Sequence variation in a minibinder against an HxlR family regulator

The target is an HxlR family transcriptional regulator from Rhizobiaceae.

Target sequence: MRDCPVMATIEVIGGKWKPRILWRLRDGPATFGDLRRYVGVSEKVLSENLAALQRDGIVSRQPQKEGEIVYVEYGYTAYGRSLVPVLDAMGDWGMGHAERQSDRSNSELKSEGCAG

Starting binder: PSREELLEGYRLYREALAEGDEEKRRQMRYYAYSLIVESMAENGEEPSNDEDEDFTDEEILAWYERRLQ

Backbone model:
Amino acid sequence: MRDCPVMATIEVIGGKWKPRILWRLRDGPATFGDLRRYVGVSEKVLSENLAALQRDGIVSRQPQKEGEIVYVEYGYTAYGRSLVPVLDAMGDWGMGHAERQSDRSNSELKSEGCAG
Amino acid sequence: PSREELLEGYRLYREALAEGDEEKRRQMRYYAYSLIVESMAENGEEPSNDEDEDFTDEEILAWYERRLQ
Repeated sequence: MRDCPVMATIEVIGGKWKPRILWRLRDGPATFGDLRRYVGVSEKVLSENLAALQRDGIVSRQPQKEGEIVYVEYGYTAYGRSLVPVLDAMGDWGMGHAERQSDRSNSELKSEGCAG
Repeated sequence: PSREELLEGYRLYREALAEGDEEKRRQMRYYAYSLIVESMAENGEEPSNDEDEDFTDEEILAWYERRLQ
């Protein structure tokens, strides 16, 4: 019996790096190098996280060749795109949370200066 | 990954190393990792550790050579 459907989502997208990978792919396909620069992890860690996302059917690789140059792009699968609204909601909530933390700090400074 | 992709990646990586072309070496390392990712996904291999280090050039060459056997 499934107790928590949110945990099913976390099993797919949870961890330090998978959400960052998926967030970047919202902007369109990306090469391994693009993702490494964006996420800021080693090649080994990135490959492990991409393999897991690919195994779960969330992202796919598309090999490319332009003349003698070969490379690979990663992008959402059709199924994986269903996660985009989930990521958008997480981002919206996270931004609001960050502003709440900033407002609490600023509010402390402002209330020191206010008198009725 | 296809045998054609493995052979081409292996050749280009060895060329980059022999020429000392660091930009090409970096690109071909990224290409090699994309093949490793595909292999892990296809074979159901689980990531075995979370060491935060890149493979050495020797490790990548050995990976290609094992796959091309």

All structures and binding effects described here are computed predictions, and none has been measured in the laboratory.

Round 1 makes Y31E/A41G in the binder's second helix, and the variant scores far below the starting design, which remains the current lead. Binder Y31 lies against target V70, Y71 and V72, and binder A41 against target Q54 and R55. The variant cannot be placed reliably. A charge beside two valines and a flexible glycine within a helix are both plausible causes.

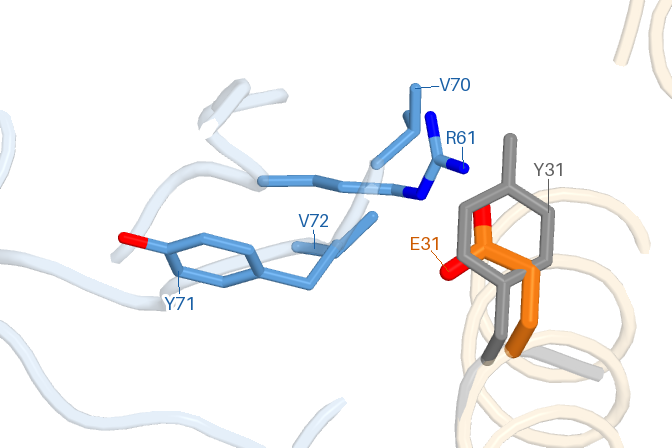
Binder Y31E near target R61, V70, Y71 and V72, with the old side chain gray, the new one orange and target residues blue. Throughout, dashed lines are the polar contacts of just the one model drawn; only those that persist from model to model count as bonds in the text.

With R29H/N49Y in round 2, predicted affinity is essentially unchanged, and neither substitution is kept. Binder position 29 trades a salt bridge to target E43 for a hydrogen bond, while the new loop tyrosine settles against target K44. A small loss and a small gain may cancel.

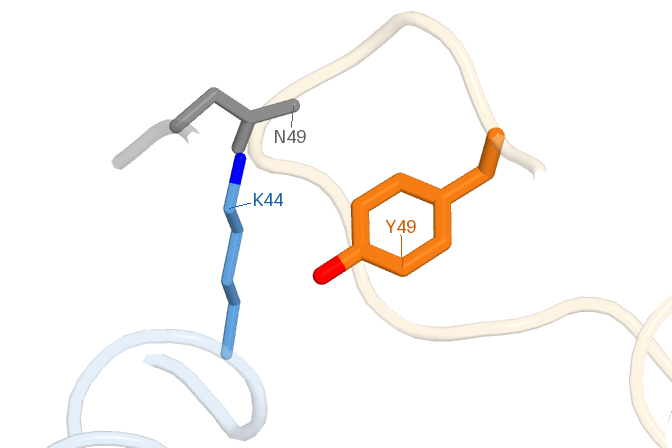
Binder N49Y beside target K44, with the old binder laid onto the new pose.

Round 3 tries Y33P/D50P, which scores level with the current lead and is set aside. Binder P33 still meets target F32 but loses the tyrosine's packing and hydrogen bond with target E43. Binder P50 adds loop contacts with target K44 and E48, perhaps offsetting that loss and proline's usual cost in a helix.

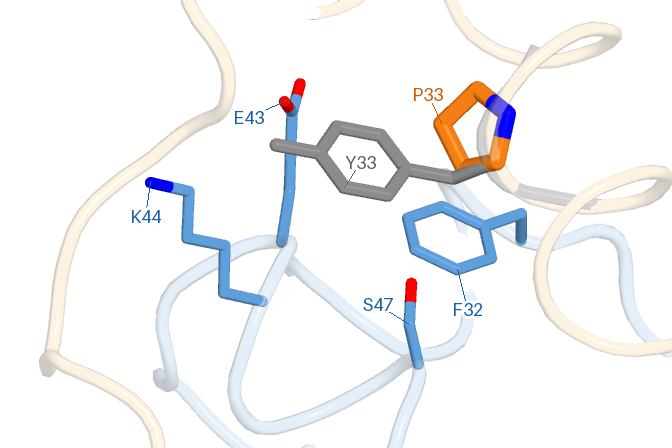
Binder Y33P with target F32, E43, K44 and S47.

A41I/E53D, in round 4, leaves the modelled interaction about as strong as before, so the current lead stands. Binder I41 keeps target Q54 but loses R55, and either acid at binder position 53 only grazes the target. Elsewhere, the second helix sheds some packing while the loop gains contacts with target K44.

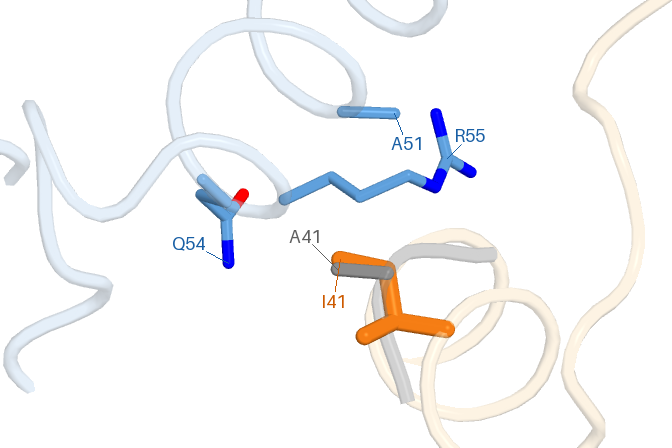
Binder A41I with target A51, Q54 and R55.

Round 5 introduces M28I/V37W, and predicted affinity falls. In the current lead, binder M28 touches target V70, and binder V37 fits against S47, L50 and A51 on a target helix. No dependable arrangement emerges for the variant. Tryptophan may be too bulky to fit between the helices, although M28I could also contribute.

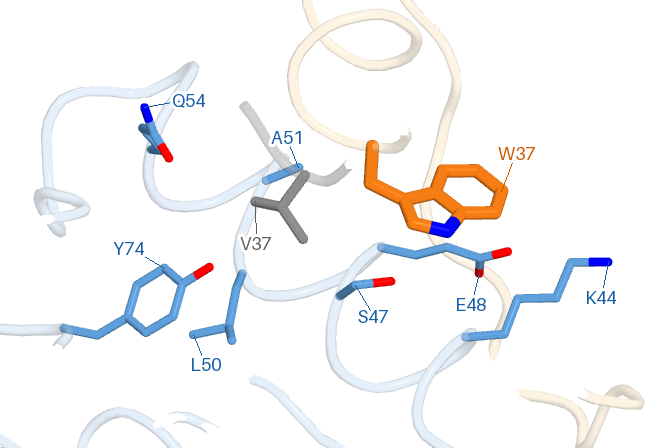
Binder V37W facing target S47, L50, A51 and their neighbours.

In round 6, E8N/R29Y scores below the current lead. Both original residues form salt bridges, binder E8 with target K65 and binder R29 with target E43. The variant's position on the target is uncertain, but neutral replacements cannot preserve those charge pairs, which may explain the decline.

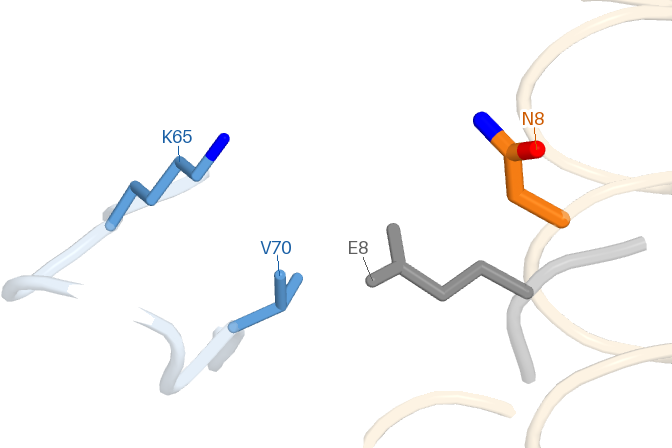
Binder E8N near target K65 and V70.

Round 7 makes V37A/E51G, and the modelled interaction gets much stronger. Binder A37 keeps target S47 and A51 while giving up L50. In the loop, where glutamate only brushed the target, G51 makes a backbone hydrogen bond to target K44. Binder Y33 also gains packing and a backbone hydrogen bond with target S47. Alanine may let the helices sit closer, while glycine may free the loop to turn. The variant becomes the current lead.

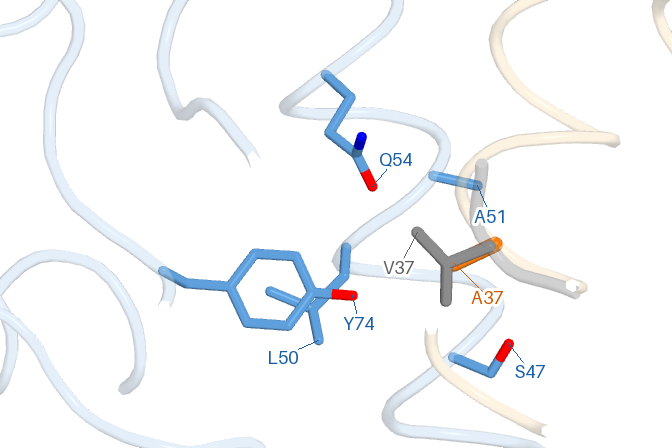
Binder V37A with target S47, L50, A51, Q54 and Y74.

After E5M/D52Y in round 8, predicted affinity falls sharply. Binder M5 lies against target R61 and P63 but cannot reproduce the glutamate's salt bridge to R61, and binder S34 and L35 lose their contacts with that arginine too. Binder position 52 is peripheral before and after, making the lost charge pair the likelier cause.

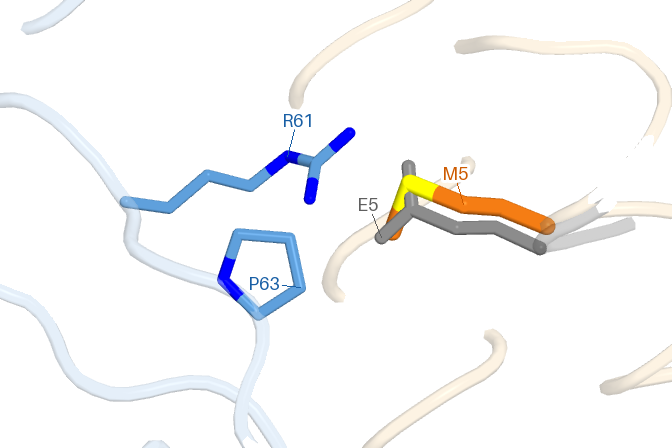
Binder E5M beside target R61 and P63.

Round 9 tests M40F alone, and the modelled interaction gets weaker. Binder M40 spans target E48 and A51, whereas phenylalanine reaches only A51. A flexible chain probably follows this helical surface better than a rigid ring.

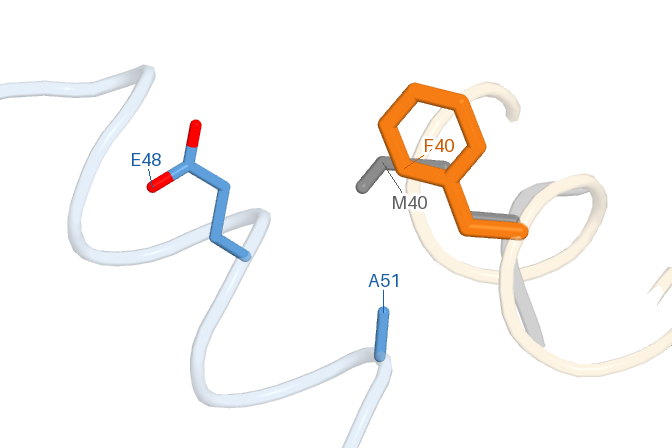
Binder M40F against target E48 and A51.

The round 10 variant, L35K/E53K, scores far below the current lead. Binder L35 rests against target R61, and lysine puts a positive charge beside that arginine, whose salt bridge with binder E5 disappears. Binder position 53 has little contact in either form, so repulsion near target R61 is the more direct explanation.

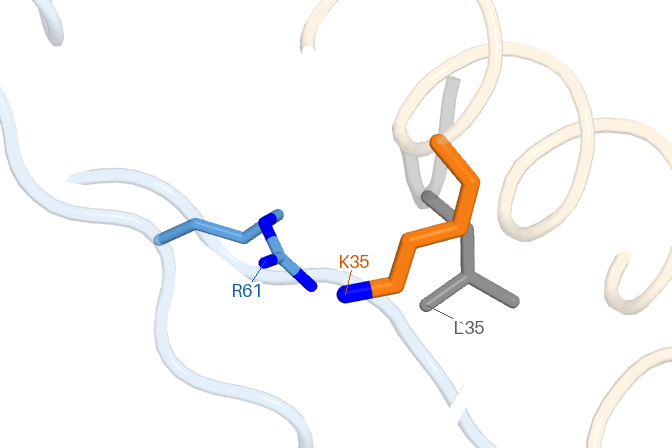
Binder L35K next to target R61.

Round 11 brings Y31L/E38A, and predicted affinity rises. Binder L31 holds target V70 but releases Y71, while binder A38 still touches target R61 without the former salt bridge. Binder S34 gains a hydrogen bond to target Y74. The contact changes are mostly losses and do not readily explain the result, nor can either substitution be credited alone. Both pass into the current lead.

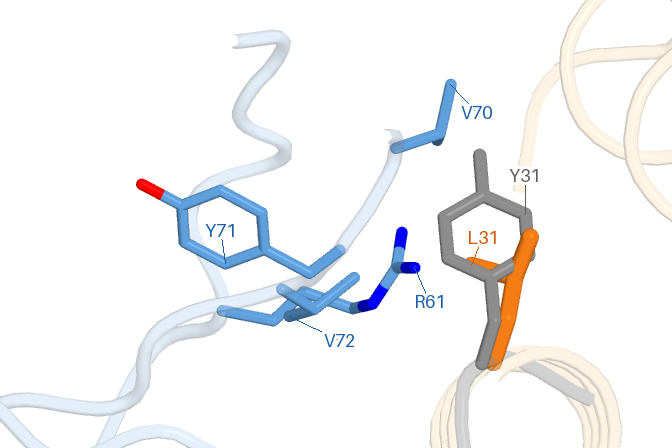
Binder Y31L with target R61, V70, Y71 and V72.

In round 12, S34T scores above the current lead and replaces it. Binder S34 hydrogen bonds to target R61 and Y74 and touches V72. Threonine gives up those bonds and nestles against target F32, V72 and Y74. Its extra methyl group appears to suit this largely nonpolar patch well enough to outweigh the lost polar contacts.

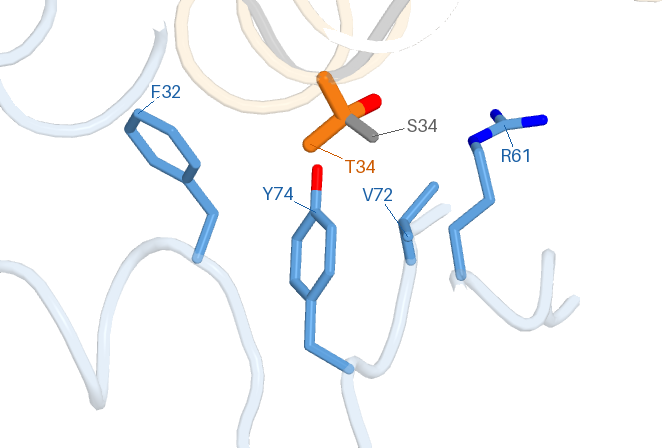
Binder S34T among target F32, R61, V72 and Y74.

Round 13 tries Y30R/A37R, and the modelled interaction gets much weaker. Binder Y30 covers target F32, G33, R36 and E43, and binder A37 sits against target S47 and A51. The variant finds no trustworthy binding geometry. One arginine may be repelled by target R36, and the other may crowd the space that alanine occupies.

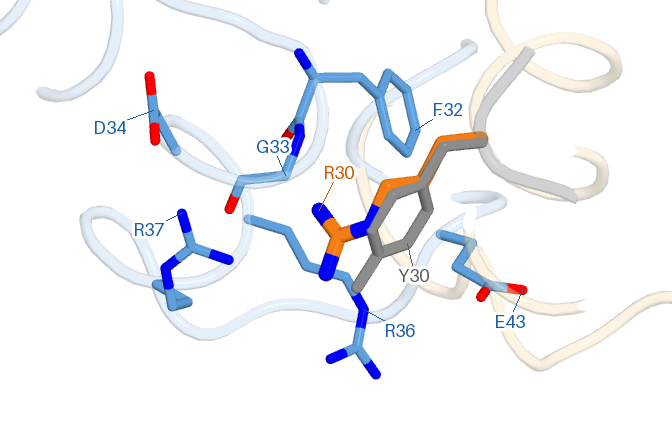
Binder Y30R near target F32, G33, R36 and E43, with the variant laid onto the earlier design's pose.

With Y33Q/A41D in round 14, predicted affinity falls steeply. Binder Y33 contacts target F32, E43, K44 and S47, while binder A41 tucks against target A51, Q54 and R55. The new contacts are too uncertain to read. Since earlier variants tolerated proline at 33 and isoleucine at 41, burying a charged aspartate is a reasonable suspect, though the tyrosine's contacts have broadened since then and its loss may now matter more.

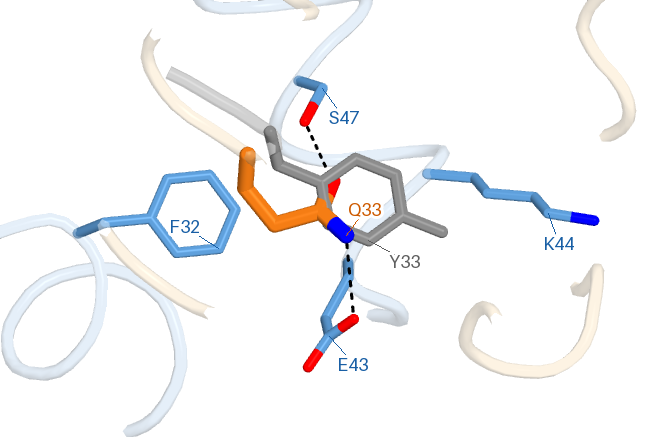
Binder Y33Q with target F32, E43, K44 and S47.

I36Q, the single substitution of round 15, scores far below the current lead. Binder I36 only skims target S47, and glutamine makes no lasting contact, so direct interactions explain little. However, binder Y30 loses target R36, and binder Y33 loses its packing with target F32 and S47. Isoleucine may support the fold that positions both rings.

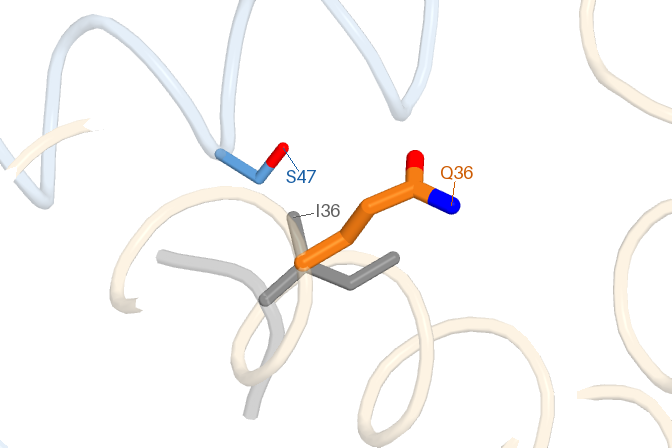
Binder I36Q near target S47.

Round 16 makes Y30H, and the modelled interaction weakens. Histidine retains target F32 but misses G33, R36 and E43, and neighbouring binder Y33 loses packing as well. The smaller, more polar ring seems unable to cover the surface that tyrosine does.

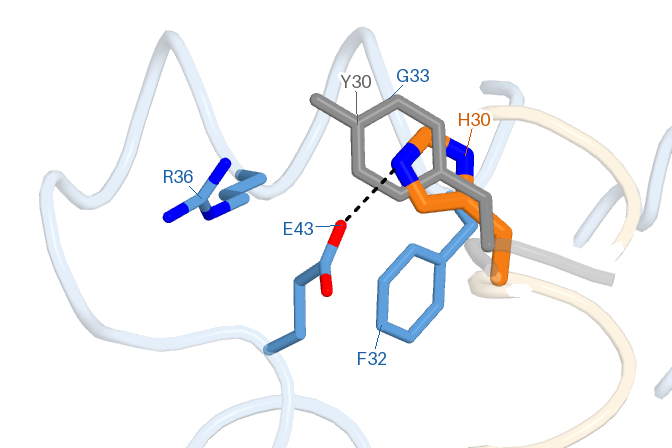
Binder Y30H with target F32, G33, R36 and E43.

In round 17, G51E restores the starting residue, and predicted affinity falls. The backbone hydrogen bond to target K44 vanishes, and glutamate offers no stable contact in return. This isolates a benefit of glycine in the current lead and suggests that it supplies at least part of the gain in round 7.

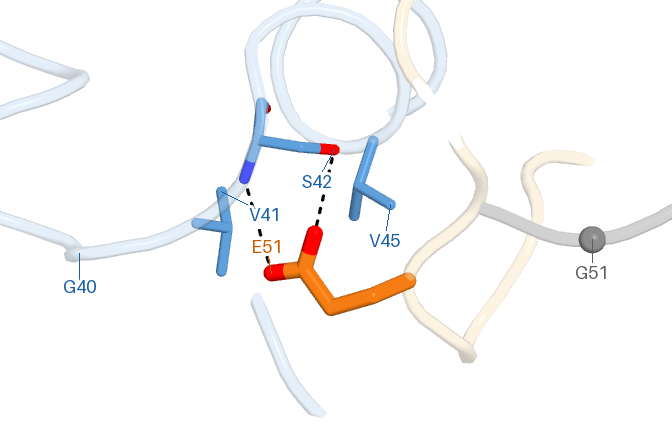
Binder G51E near target G40, V41, S42 and V45, with the old binder laid onto the new pose.

Round 18 tests L35F/E53D, which scores below the current lead. Both positions make only glancing contact before and after. Elsewhere, the salt bridges from binder E5 to target R61 and from binder R29 to target E43 are lost, and binder E15 approaches the like-charged target E68. The larger ring may shift the binder's helices, though the two substitutions are not separated here.

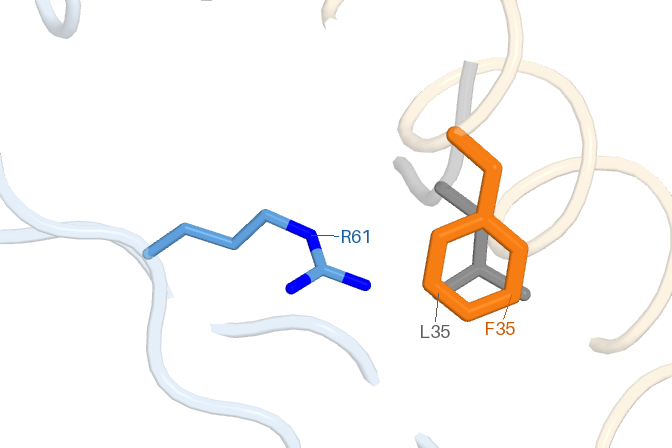
Binder L35F beside target R61.

The best design is the one from round 12, which carries Y31L/S34T/V37A/E38A/E51G. It scores far above the starting binder, and its interface is predicted with confidence.

Final binder: PSREELLEGYRLYREALAEGDEEKRRQMRYLAYTLIAASMAENGEEPSNDGDEDFTDEEILAWYERRLQ

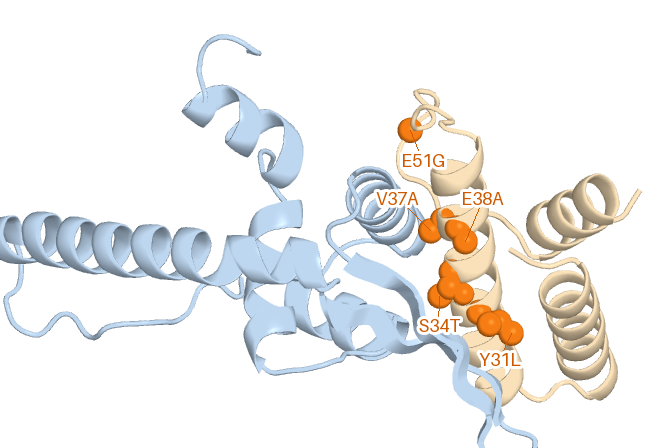
The final complex, with the target pale blue, the binder pale orange and side chains that differ from the start as orange spheres.

Against this target, the predictions favor a second helix that combines broad aromatic contacts with compact side chains. Binder Y30 and Y33 cover the region around target F32 and E43, with the clearer evidence for tyrosine at 30. Threonine at 34 suits the patch formed by target F32, V72 and Y74. Alanines at 37 and 41 and a flexible methionine at 40 fit the target helix around A51, while leucine at 31 and alanine at 38 are favored as a pair.

Around this core, the predictions favor keeping the charge pairs of binder E5, E8 and R29 with target R61, K65 and E43, respectively, along with a hydrophobic isoleucine at 36 and a loop glycine at 51 whose backbone can reach target K44. They argue against a rigid ring at 40 and, on the evidence of paired substitutions, against bulky residues at 37, acidic residues at 31 or 41, and a positive charge or large ring at 35 beside target R61.